# Mutating a nanobody against the antirestriction protein ArdA

The target is ArdA from an unclassified Butyrivibrio, possibly a single domain of it: MRKHKIKAIINPLEGIILDDKKILLGMSKSEVISLLGNADIWENCYYYFDSDLAIDFDESDKVQFIDFLGGKNGCIEPYIYGMAAFDSNADDLVEVLKSHNNDRIDYDESGYAYNINEISIGISRESTPEGVQRDIEEMKADGEYDQDYVDSELELARHWATIGMGSPNYYG

The starting nanobody, numbered sequentially along its chain: QVQLVESGGGLVRTGGSLRLSCAASGSSVRLSYVKWYRQAPGLQREWIATIGAGGRTRYASSVEGRFTGSRENEETVYLYLNNLEPEDTAVYYCEVFLRGGPRRYWGQGTQVTVSS

A model of the two together, with the target as the first chain:
């Protein structure tokens, strides 16, 4: 189990700082490679750090979206507005993001994903408290209740699993 | 427009195996996390597996040890169903979140039928 995480800073609408390296929206593929080295590539997306970091490019091959995919147990802890995006309680992160978006969430996918359009931030999680409650009911109906599973899923529901940052107006 | 297609279902005998596929179609779509559900006639839809954005998997206890999820690539995930029993008979659905977008998508389902 990893105990050391790489720290990253998300500066909305601008870029990220990963350790001492600044990766900006609008950078070319060659600039990204010079900073991070060779990527694992799928179509027009560069992956780094066991796919815990993904960098998407627009049709002009410029950085358009930077996505942290590893969650609480991944290689990287991104910080936004001074808050740990994955280690912090899920509701606390939402309140900080809302405060930079006129106290609004622009899109809510039943608690699983949110868009914060003014700062071009998207977050998602793999479980919600309500979703775990439904899983508990289904497990009881099947007679296969598993407390360790429930505890693990509730913990996952308390933390965001992905956070991504896009160029201005990425979400609309 | 993004569309999801589940496939790989069919008729199989008790103890048999199947590989289900959940594939996104559309321009430049990439899957984030994928959840598998199933629904038998007259029952509620049941969550059975999640393949997370980073590839980590987790399972409902009813299928753990028998079902295995994996990410084939950015557009396709698989669910391997092993040691199938008649009570596994159901329509199997995937629900996906796409990278870069907040919306979740559902497929139309694939039928798995396990005979004695």
């Amino acid at each position: 189990m990893r105990k050391h995480k790489i720290k990253a800073i998300i500066n909305p609408l601008e870029g990220i700082i990963l350790d001492d390296k600044k990766i900006l929206l609008g950078m070319s593929k060659s600039e990204v490679i010079s900073l991070l080295g060779n990527a694992d590539i799928w179509e027009n997306c560069y992956y780094y750090f066991d796919s815990d970091l993904a960098i998407d490019f627009d049709e002009s091959d410029k950085v358009q979206f930077i996505d942290f995919l590893g969650g609480k147990n991944g290689c990287i802890e991104p910080y936004i507005y001074g808050m740990a995006a994955f280690d912090s309680n899920a509701d606390d992160l939402v309140e900080v993001l809302k405060s930079h978006n006129n106290d609004r969430i622009d899109y809510d996918e039943s608690g699983y994903a949110y868009n914060i359009n003014e700062i071009s931030i998207g977050i998602s999680r793999e479980s919600t408290p309500e979703g775990v409650q439904r899983d508990i009911e289904e497990m009881k109906a099947d007679g296969e209740y598993d407390q360790d599973y429930v505890d693990s899923e509730l913990e996952l529901a308390r933390h965001w699993a992905t956070i991504g940052m896009g160029s201005p107006n990425y979400y609309g | 427009q993004v569309q999801l297609v589940e496939s790989g279902g069919g008729l199989v005998r008790t103890g048999g195996s199947l590989r289900l596929s959940c594939a996104a179609s559309g321009s430049s779509v990439r899957l984030s996390y994928v959840k598998w559900y199933r629904q038998a006639p007259g029952l509620q839809r049941e969550w059975i597996a999640t393949i997370g954005a980073g590839g980590r998997t987790r399972y409902a206890s009813s299928v753990e040890g028998r079902f295995t999820g994996s990410r084939e690539n950015e557009e396709t995930v698989y669910l391997y169903l092993n040691n199938l029993e008649p009570e596994d008979t159901a329509v199997y659905y995937c629900e996906v979140f796409l990278r870069g977008g907040p919306r979740r998508y559902w497929g139309q389902g694939t039928q798995v039928t396990v005979s004695s």

All structures and binding effects here are computed predictions, and none is an experimental measurement.

## Round 1: p.Arg56Asn and p.Gly100Tyr

With p.Arg56Asn and p.Gly100Tyr in place, predicted binding falls sharply. The binder's Arg56, in CDR2, originally hydrogen-bonds to the backbone of target Asn73, while Gly100 in CDR3 grazes target Tyr170 and Tyr171. The variant has no reliable placement, so lost reach at 56 and added bulk at 100 are both possible causes. The starting design remains the incumbent.

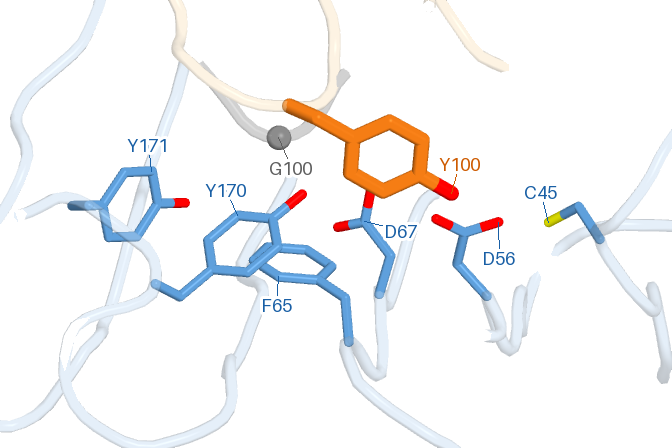
Position 100 in p.Gly100Tyr, with the old residue gray, the new one orange, and target residues including Tyr170 and Tyr171 blue. The close-ups each come from a single predicted structure, whose polar contacts are dashed; the text goes by what most predictions agree on, which may be fewer bonds.

## Round 2: p.Phe97Asp and p.Arg99Ile

According to the prediction, this variant binds far worse than the incumbent. In CDR3, Phe97 rests on target Ala113 and Ser124, and Arg99 forms salt bridges with target Asp56 and Asp67 and a hydrogen bond to Tyr47. No dependable complex emerges. Removing a positive charge and adding a negative one plausibly suits this acidic surface poorly.

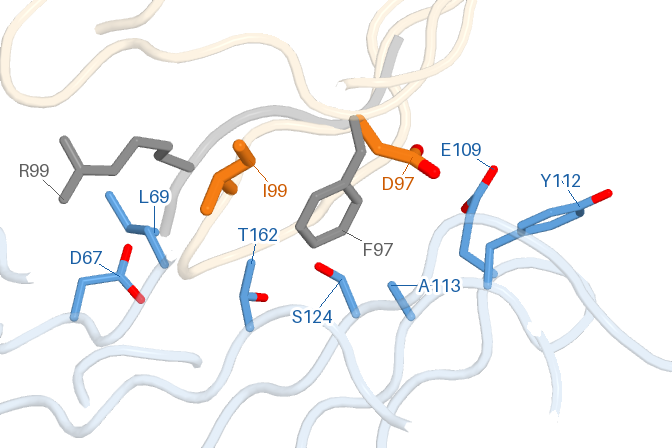
Mutations p.Phe97Asp and p.Arg99Ile, with target Asp67, Ala113 and Ser124.

## Round 3: p.Gly54Ser

The p.Gly54Ser variant is a keeper, predicted to bind better. Gly54 in CDR2 only brushes target Leu69, whereas serine sits against Ser51, Asp52 and Leu69 and hydrogen-bonds to Asp52. A small hydroxyl-bearing side chain seems to fill unused space beside this polar patch. The variant becomes the incumbent.

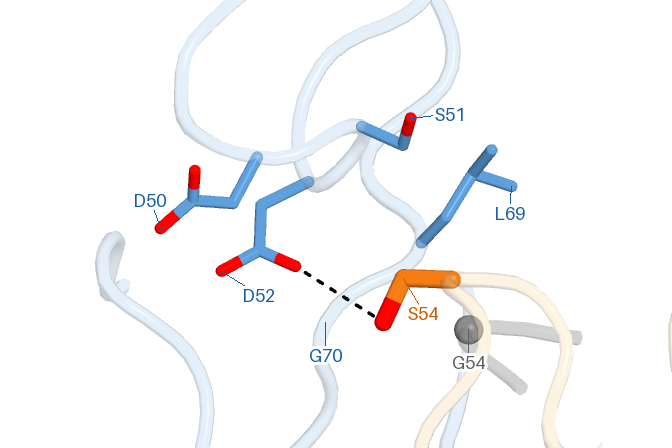
Mutation p.Gly54Ser, with target Ser51, Asp52 and Leu69.

## Round 4: p.Tyr33Asn and p.Arg104Lys

With these mutations in place, modelled binding drops steeply. Tyr33 in CDR1 lies against target Arg125 and Glu126, hydrogen-bonding to the Arg125 backbone. Arg104 in CDR3 lies along target Glu109 and Tyr112, holding Glu109 by a salt bridge and a backbone hydrogen bond. Asparagine lacks the ring, and lysine keeps the charge without arginine's flat tip. Either could matter, but the variant finds no convincing pose to inspect.

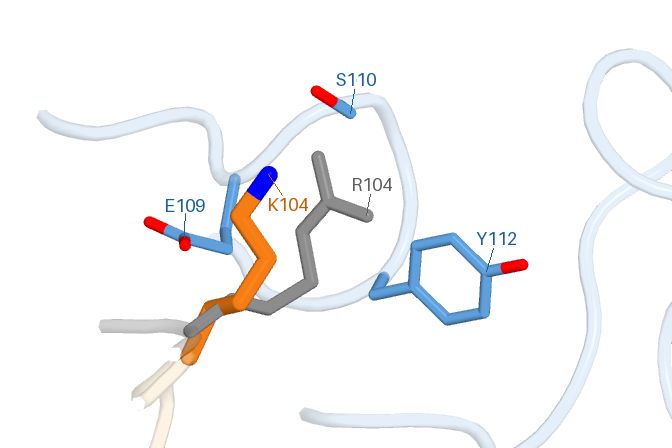
Mutation p.Arg104Lys, with target Glu109, Ser110 and Tyr112.

## Round 5: p.Tyr33Phe and p.Pro102Leu

The prediction has this variant binding better than the incumbent, which it replaces. Phe33 gives up the hydrogen bond but still covers target Arg125 and Glu126, so the hydroxyl appears dispensable. In CDR3, Pro102 nestles against target Tyr107 and Ala113, while leucine merely skims Tyr107 and Glu109. These contacts do not explain the gain, and neither mutation can take sole credit.

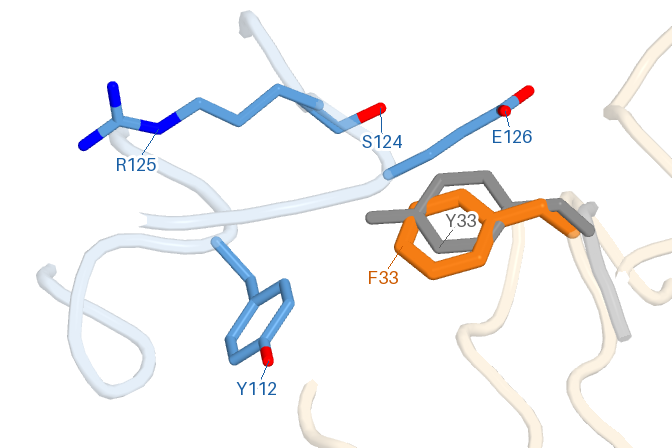
Mutation p.Tyr33Phe, with target Tyr112, Arg125 and Glu126.

## Round 6: p.Arg103Leu

The p.Arg103Leu variant brings no clear gain or loss in predicted binding and is not kept. Arg103 in CDR3 has only glancing contact with target Tyr107 and Glu109. Leucine leans on Glu109 and makes a backbone hydrogen bond to Tyr107, while binder Glu75 loses touch with target Trp42. The charge at 103 seems to contribute little.

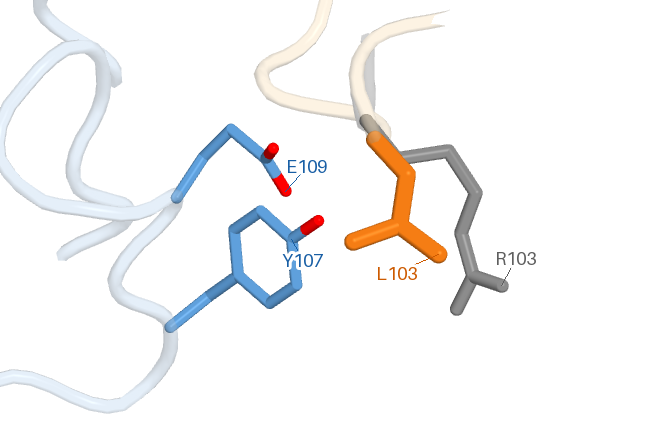
Mutation p.Arg103Leu, with target Tyr107 and Glu109.

## Round 7: p.Arg99Ser and p.Leu102Ala

With p.Arg99Ser and p.Leu102Ala in place, computed binding falls. Ser99 scarcely reaches target Asp67, forfeiting arginine's salt bridges and its bond to target Tyr47. Ala102 settles against target Tyr107 and Ala113 more closely than leucine does, and binder Arg56 ends up near the like-charged target Lys3. The loss at 99 is the likelier cause, though this pairing cannot establish that.

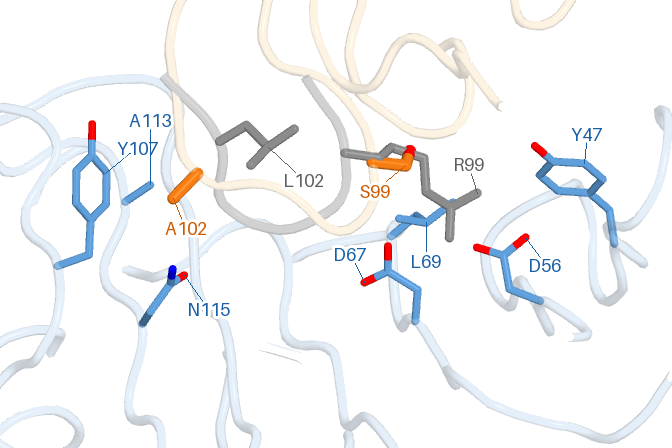
Mutations p.Arg99Ser and p.Leu102Ala, with target Tyr47, Asp56, Asp67, Tyr107 and Ala113.

## Round 8: p.Arg99Tyr

According to the prediction, p.Arg99Tyr binds far worse than the incumbent. Tyrosine rests on target Leu69 but replaces none of arginine's bonds to Tyr47, Asp56 and Asp67. Binder Arg104 also stops lying against target Glu109. Because this mutation stands alone, it points directly at position 99, where a neutral ring apparently cannot satisfy the neighboring carboxylates.

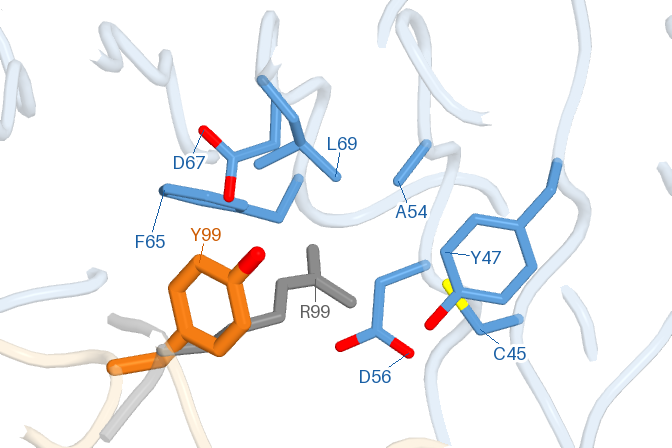
Mutation p.Arg99Tyr, with target Tyr47, Asp56, Asp67 and Leu69.

## Round 9: p.Phe97Leu and p.Gly100Lys

This variant is predicted to bind better and becomes the incumbent. Phe97 by now has no stable target contact, whereas leucine meets target Ala113. Lys100 only grazes target Tyr170, much as glycine grazes Asn115 and Tyr171. Binder Phe33, Leu102 and Arg103 gain contact with target Tyr112, Gly122 and Tyr107 respectively, although Ser54 eases away from Asp52. A better-seated CDR3 or extra positive charge near an acidic target could be responsible.

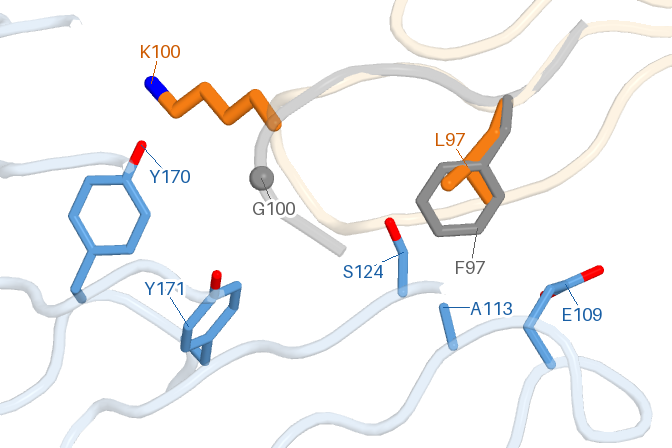
Mutations p.Phe97Leu and p.Gly100Lys, with target Ala113, Ser124, Tyr170 and Tyr171.

## Round 10: p.Leu97Asp and p.Arg99Tyr

With both mutations in place, predicted binding falls a long way, and no trustworthy pose remains. Aspartate puts a charge where Leu97 touches the nonpolar target Ala113, and tyrosine removes the arginine that holds target Tyr47 and Asp67. Since p.Arg99Tyr is already very damaging alone, this round says little about position 97.

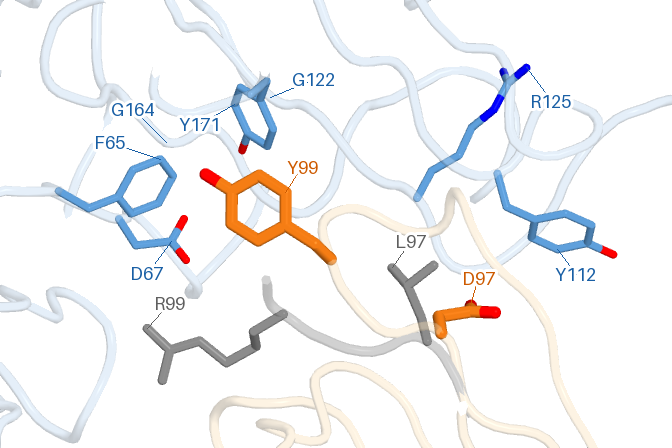
Mutations p.Leu97Asp and p.Arg99Tyr laid onto the earlier design's pose, with target Asp67, Tyr112 and Gly122.

## Round 11: p.Arg56Tyr and p.Arg104Lys

The prediction puts this variant's binding far below the incumbent's. Arg56 now forms a salt bridge with target Asp52, while tyrosine finds no lasting partner. The binder sits differently, with Lys104 touching and hydrogen-bonding to target Tyr170 instead of Glu109 and Tyr112. New bonds in a different pose need not mean progress, and either mutation could cause the shift.

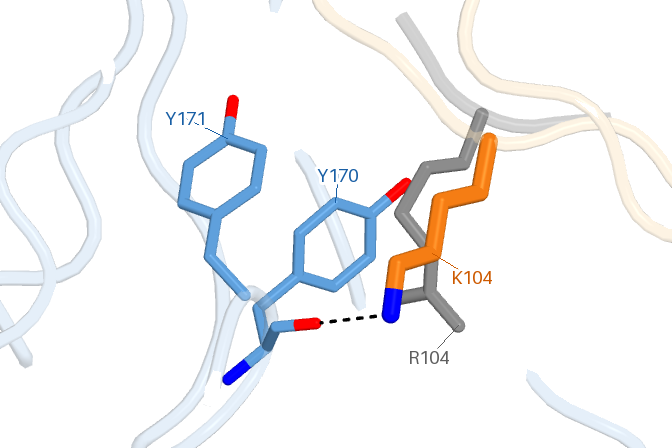
Mutation p.Arg104Lys, with the old binder laid onto the new pose beside target Tyr170 and Tyr171.

## Round 12: p.Arg56Pro and p.Arg104Tyr

This variant is dropped, with much weaker predicted binding. Tyr104 preserves arginine's contacts with target Glu109 and Tyr112, backbone hydrogen bond included. Pro56 loses the salt bridge to target Asp52, and binder Ala53 and Ser54 no longer rest on target Leu69, though Ser54 bonds to its backbone. Binder Arg45 gains a salt bridge to target Glu138 but approaches Arg134. Proline distorting CDR2 is a plausible, untested explanation.

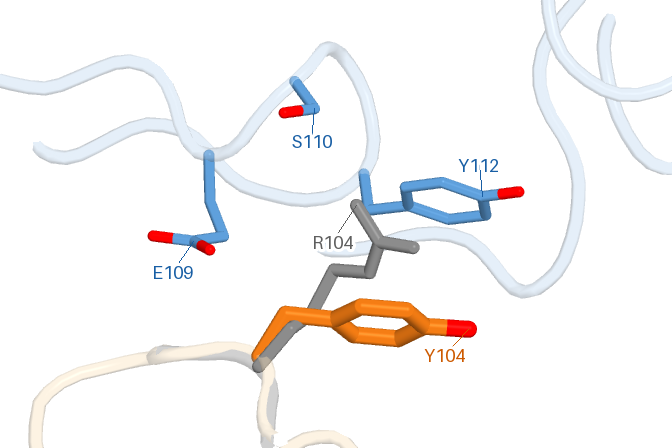
Mutation p.Arg104Tyr, with target Glu109, Ser110 and Tyr112.

## Round 13: p.Arg99Phe

With p.Arg99Phe in place, modelled binding falls heavily. Phenylalanine lies against target Asp67 and Leu69, but offers neither a charge for Asp67 nor a hydrogen bond for Tyr47. As with tyrosine, filling the space seems a poor substitute for matching its chemistry.

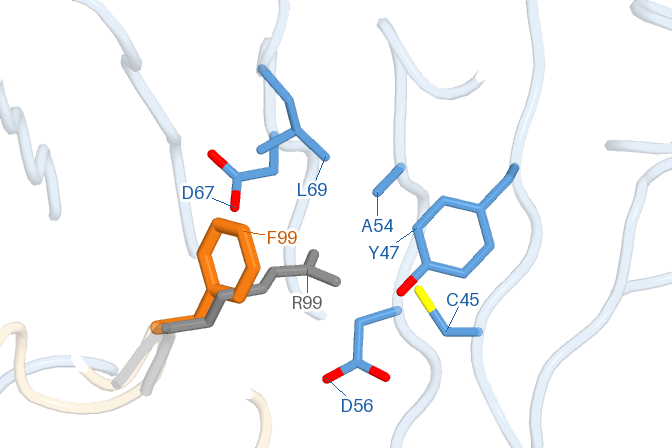
Mutation p.Arg99Phe, with target Tyr47, Asp56, Asp67 and Leu69.

## Round 14: p.Leu102Pro

According to the prediction, p.Leu102Pro binds about as well as the incumbent, so leucine stays. Leu102 touches target Ala113 and Gly122, while the restored proline meets Ala113 and Tyr107, with a backbone hydrogen bond to the latter. Neighboring contacts trade off: binder Lys100 gains target Tyr170 as Arg103 loses Tyr107. The tie hints that p.Tyr33Phe drives the gain in round 5, although the background has since changed.

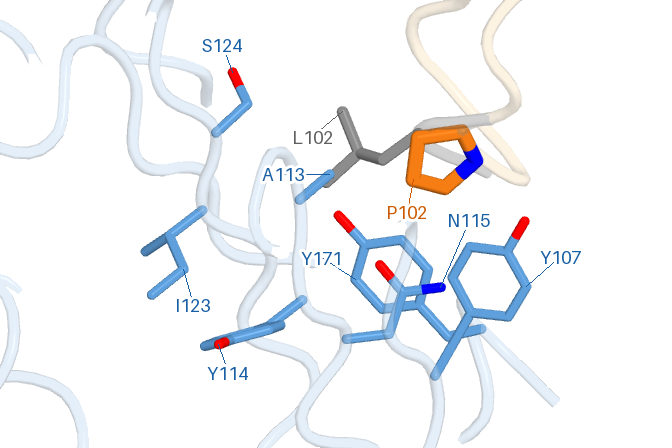
Mutation p.Leu102Pro, with target Tyr107, Ala113 and Asn115.

## Round 15: p.Ser54Thr and p.Arg103Lys

This variant neither gains nor loses appreciably in predicted binding, and the incumbent stands. Thr54 keeps serine's contact with target Leu69 and adds Ser51, while Lys103 rests on target Tyr107 as arginine does. Both mutations preserve the original chemistry, which may be why they are tolerated.

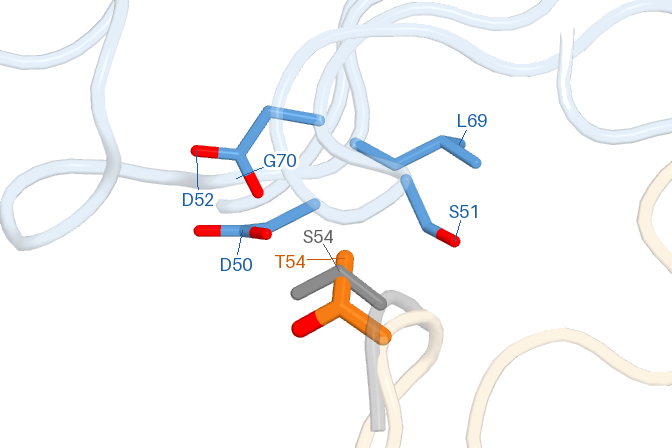
Mutation p.Ser54Thr, with target Ser51, Asp52 and Leu69.

## Round 16: p.Arg30Trp and p.Arg58Phe

With these mutations in place, predicted binding declines sharply. In CDR1, Trp30 covers target Trp42, Cys45 and Asp56 but loses arginine's salt bridge to Asp56, which binder Arg99 picks up. In CDR2, Phe58 keeps target Leu156 but loses the salt bridges to Glu126 and Glu153. Framework residues Leu43 and Gln44 also lose interactions with target Asp142. Lost charge pairing is the likely cause, though its division between the sites is unknown.

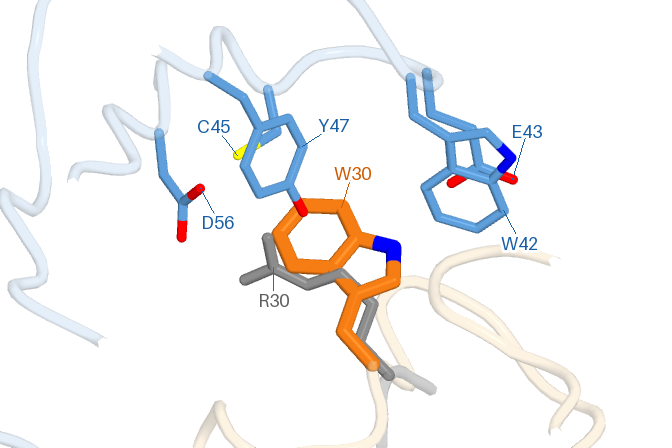
Mutation p.Arg30Trp, with target Trp42, Cys45 and Asp56.

## The resulting design

The best design is the incumbent from round 9, predicted to bind far better than the start. It carries p.Tyr33Phe, p.Gly54Ser, p.Phe97Leu, p.Gly100Lys and p.Pro102Leu.

Its sequence is: QVQLVESGGGLVRTGGSLRLSCAASGSSVRLSFVKWYRQAPGLQREWIATIGASGRTRYASSVEGRFTGSRENEETVYLYLNNLEPEDTAVYYCEVLLRKGLRRYWGQGTQVTVSS

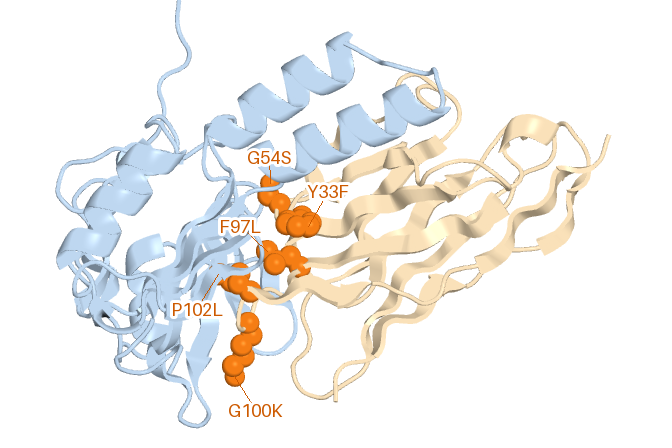
The whole final complex, with the target pale blue, the binder pale orange and the side chains that differ from the start as orange spheres.

## What this target wants from a binder

The predictions favor arginines facing the target's acidic groups. The evidence is strongest for binder Arg99, which engages target Asp67 and Tyr47. Binder Arg30 pairs with target Asp56, Arg56 with Asp52, and Arg58 with Glu126 and Glu153, while Arg104 lies along Glu109 and Tyr112. These are worth keeping too, although they are only ever mutated alongside another position.

Around them, the predictions favor modest, close-fitting contacts: phenylalanine at 33 against target Tyr112, Arg125 and Glu126, serine or threonine at 54 beside target Leu69, and leucine at 97 on target Ala113, tested together with lysine at 100. Position 102 accepts leucine or proline, and 103 accepts arginine, lysine or leucine. The framework also contributes, though untested, with binder Leu43 and Gln44 at target Asp142, Trp47 on Tyr149, and residues 73 to 75 around Trp42.

The clearest thing to avoid is trading a charge-paired arginine for a neutral ring, even one that fits. Aspartate at 97, proline at 56 and lysine at 104 also deserve caution, though each appears only in paired mutations with much weaker predicted binding.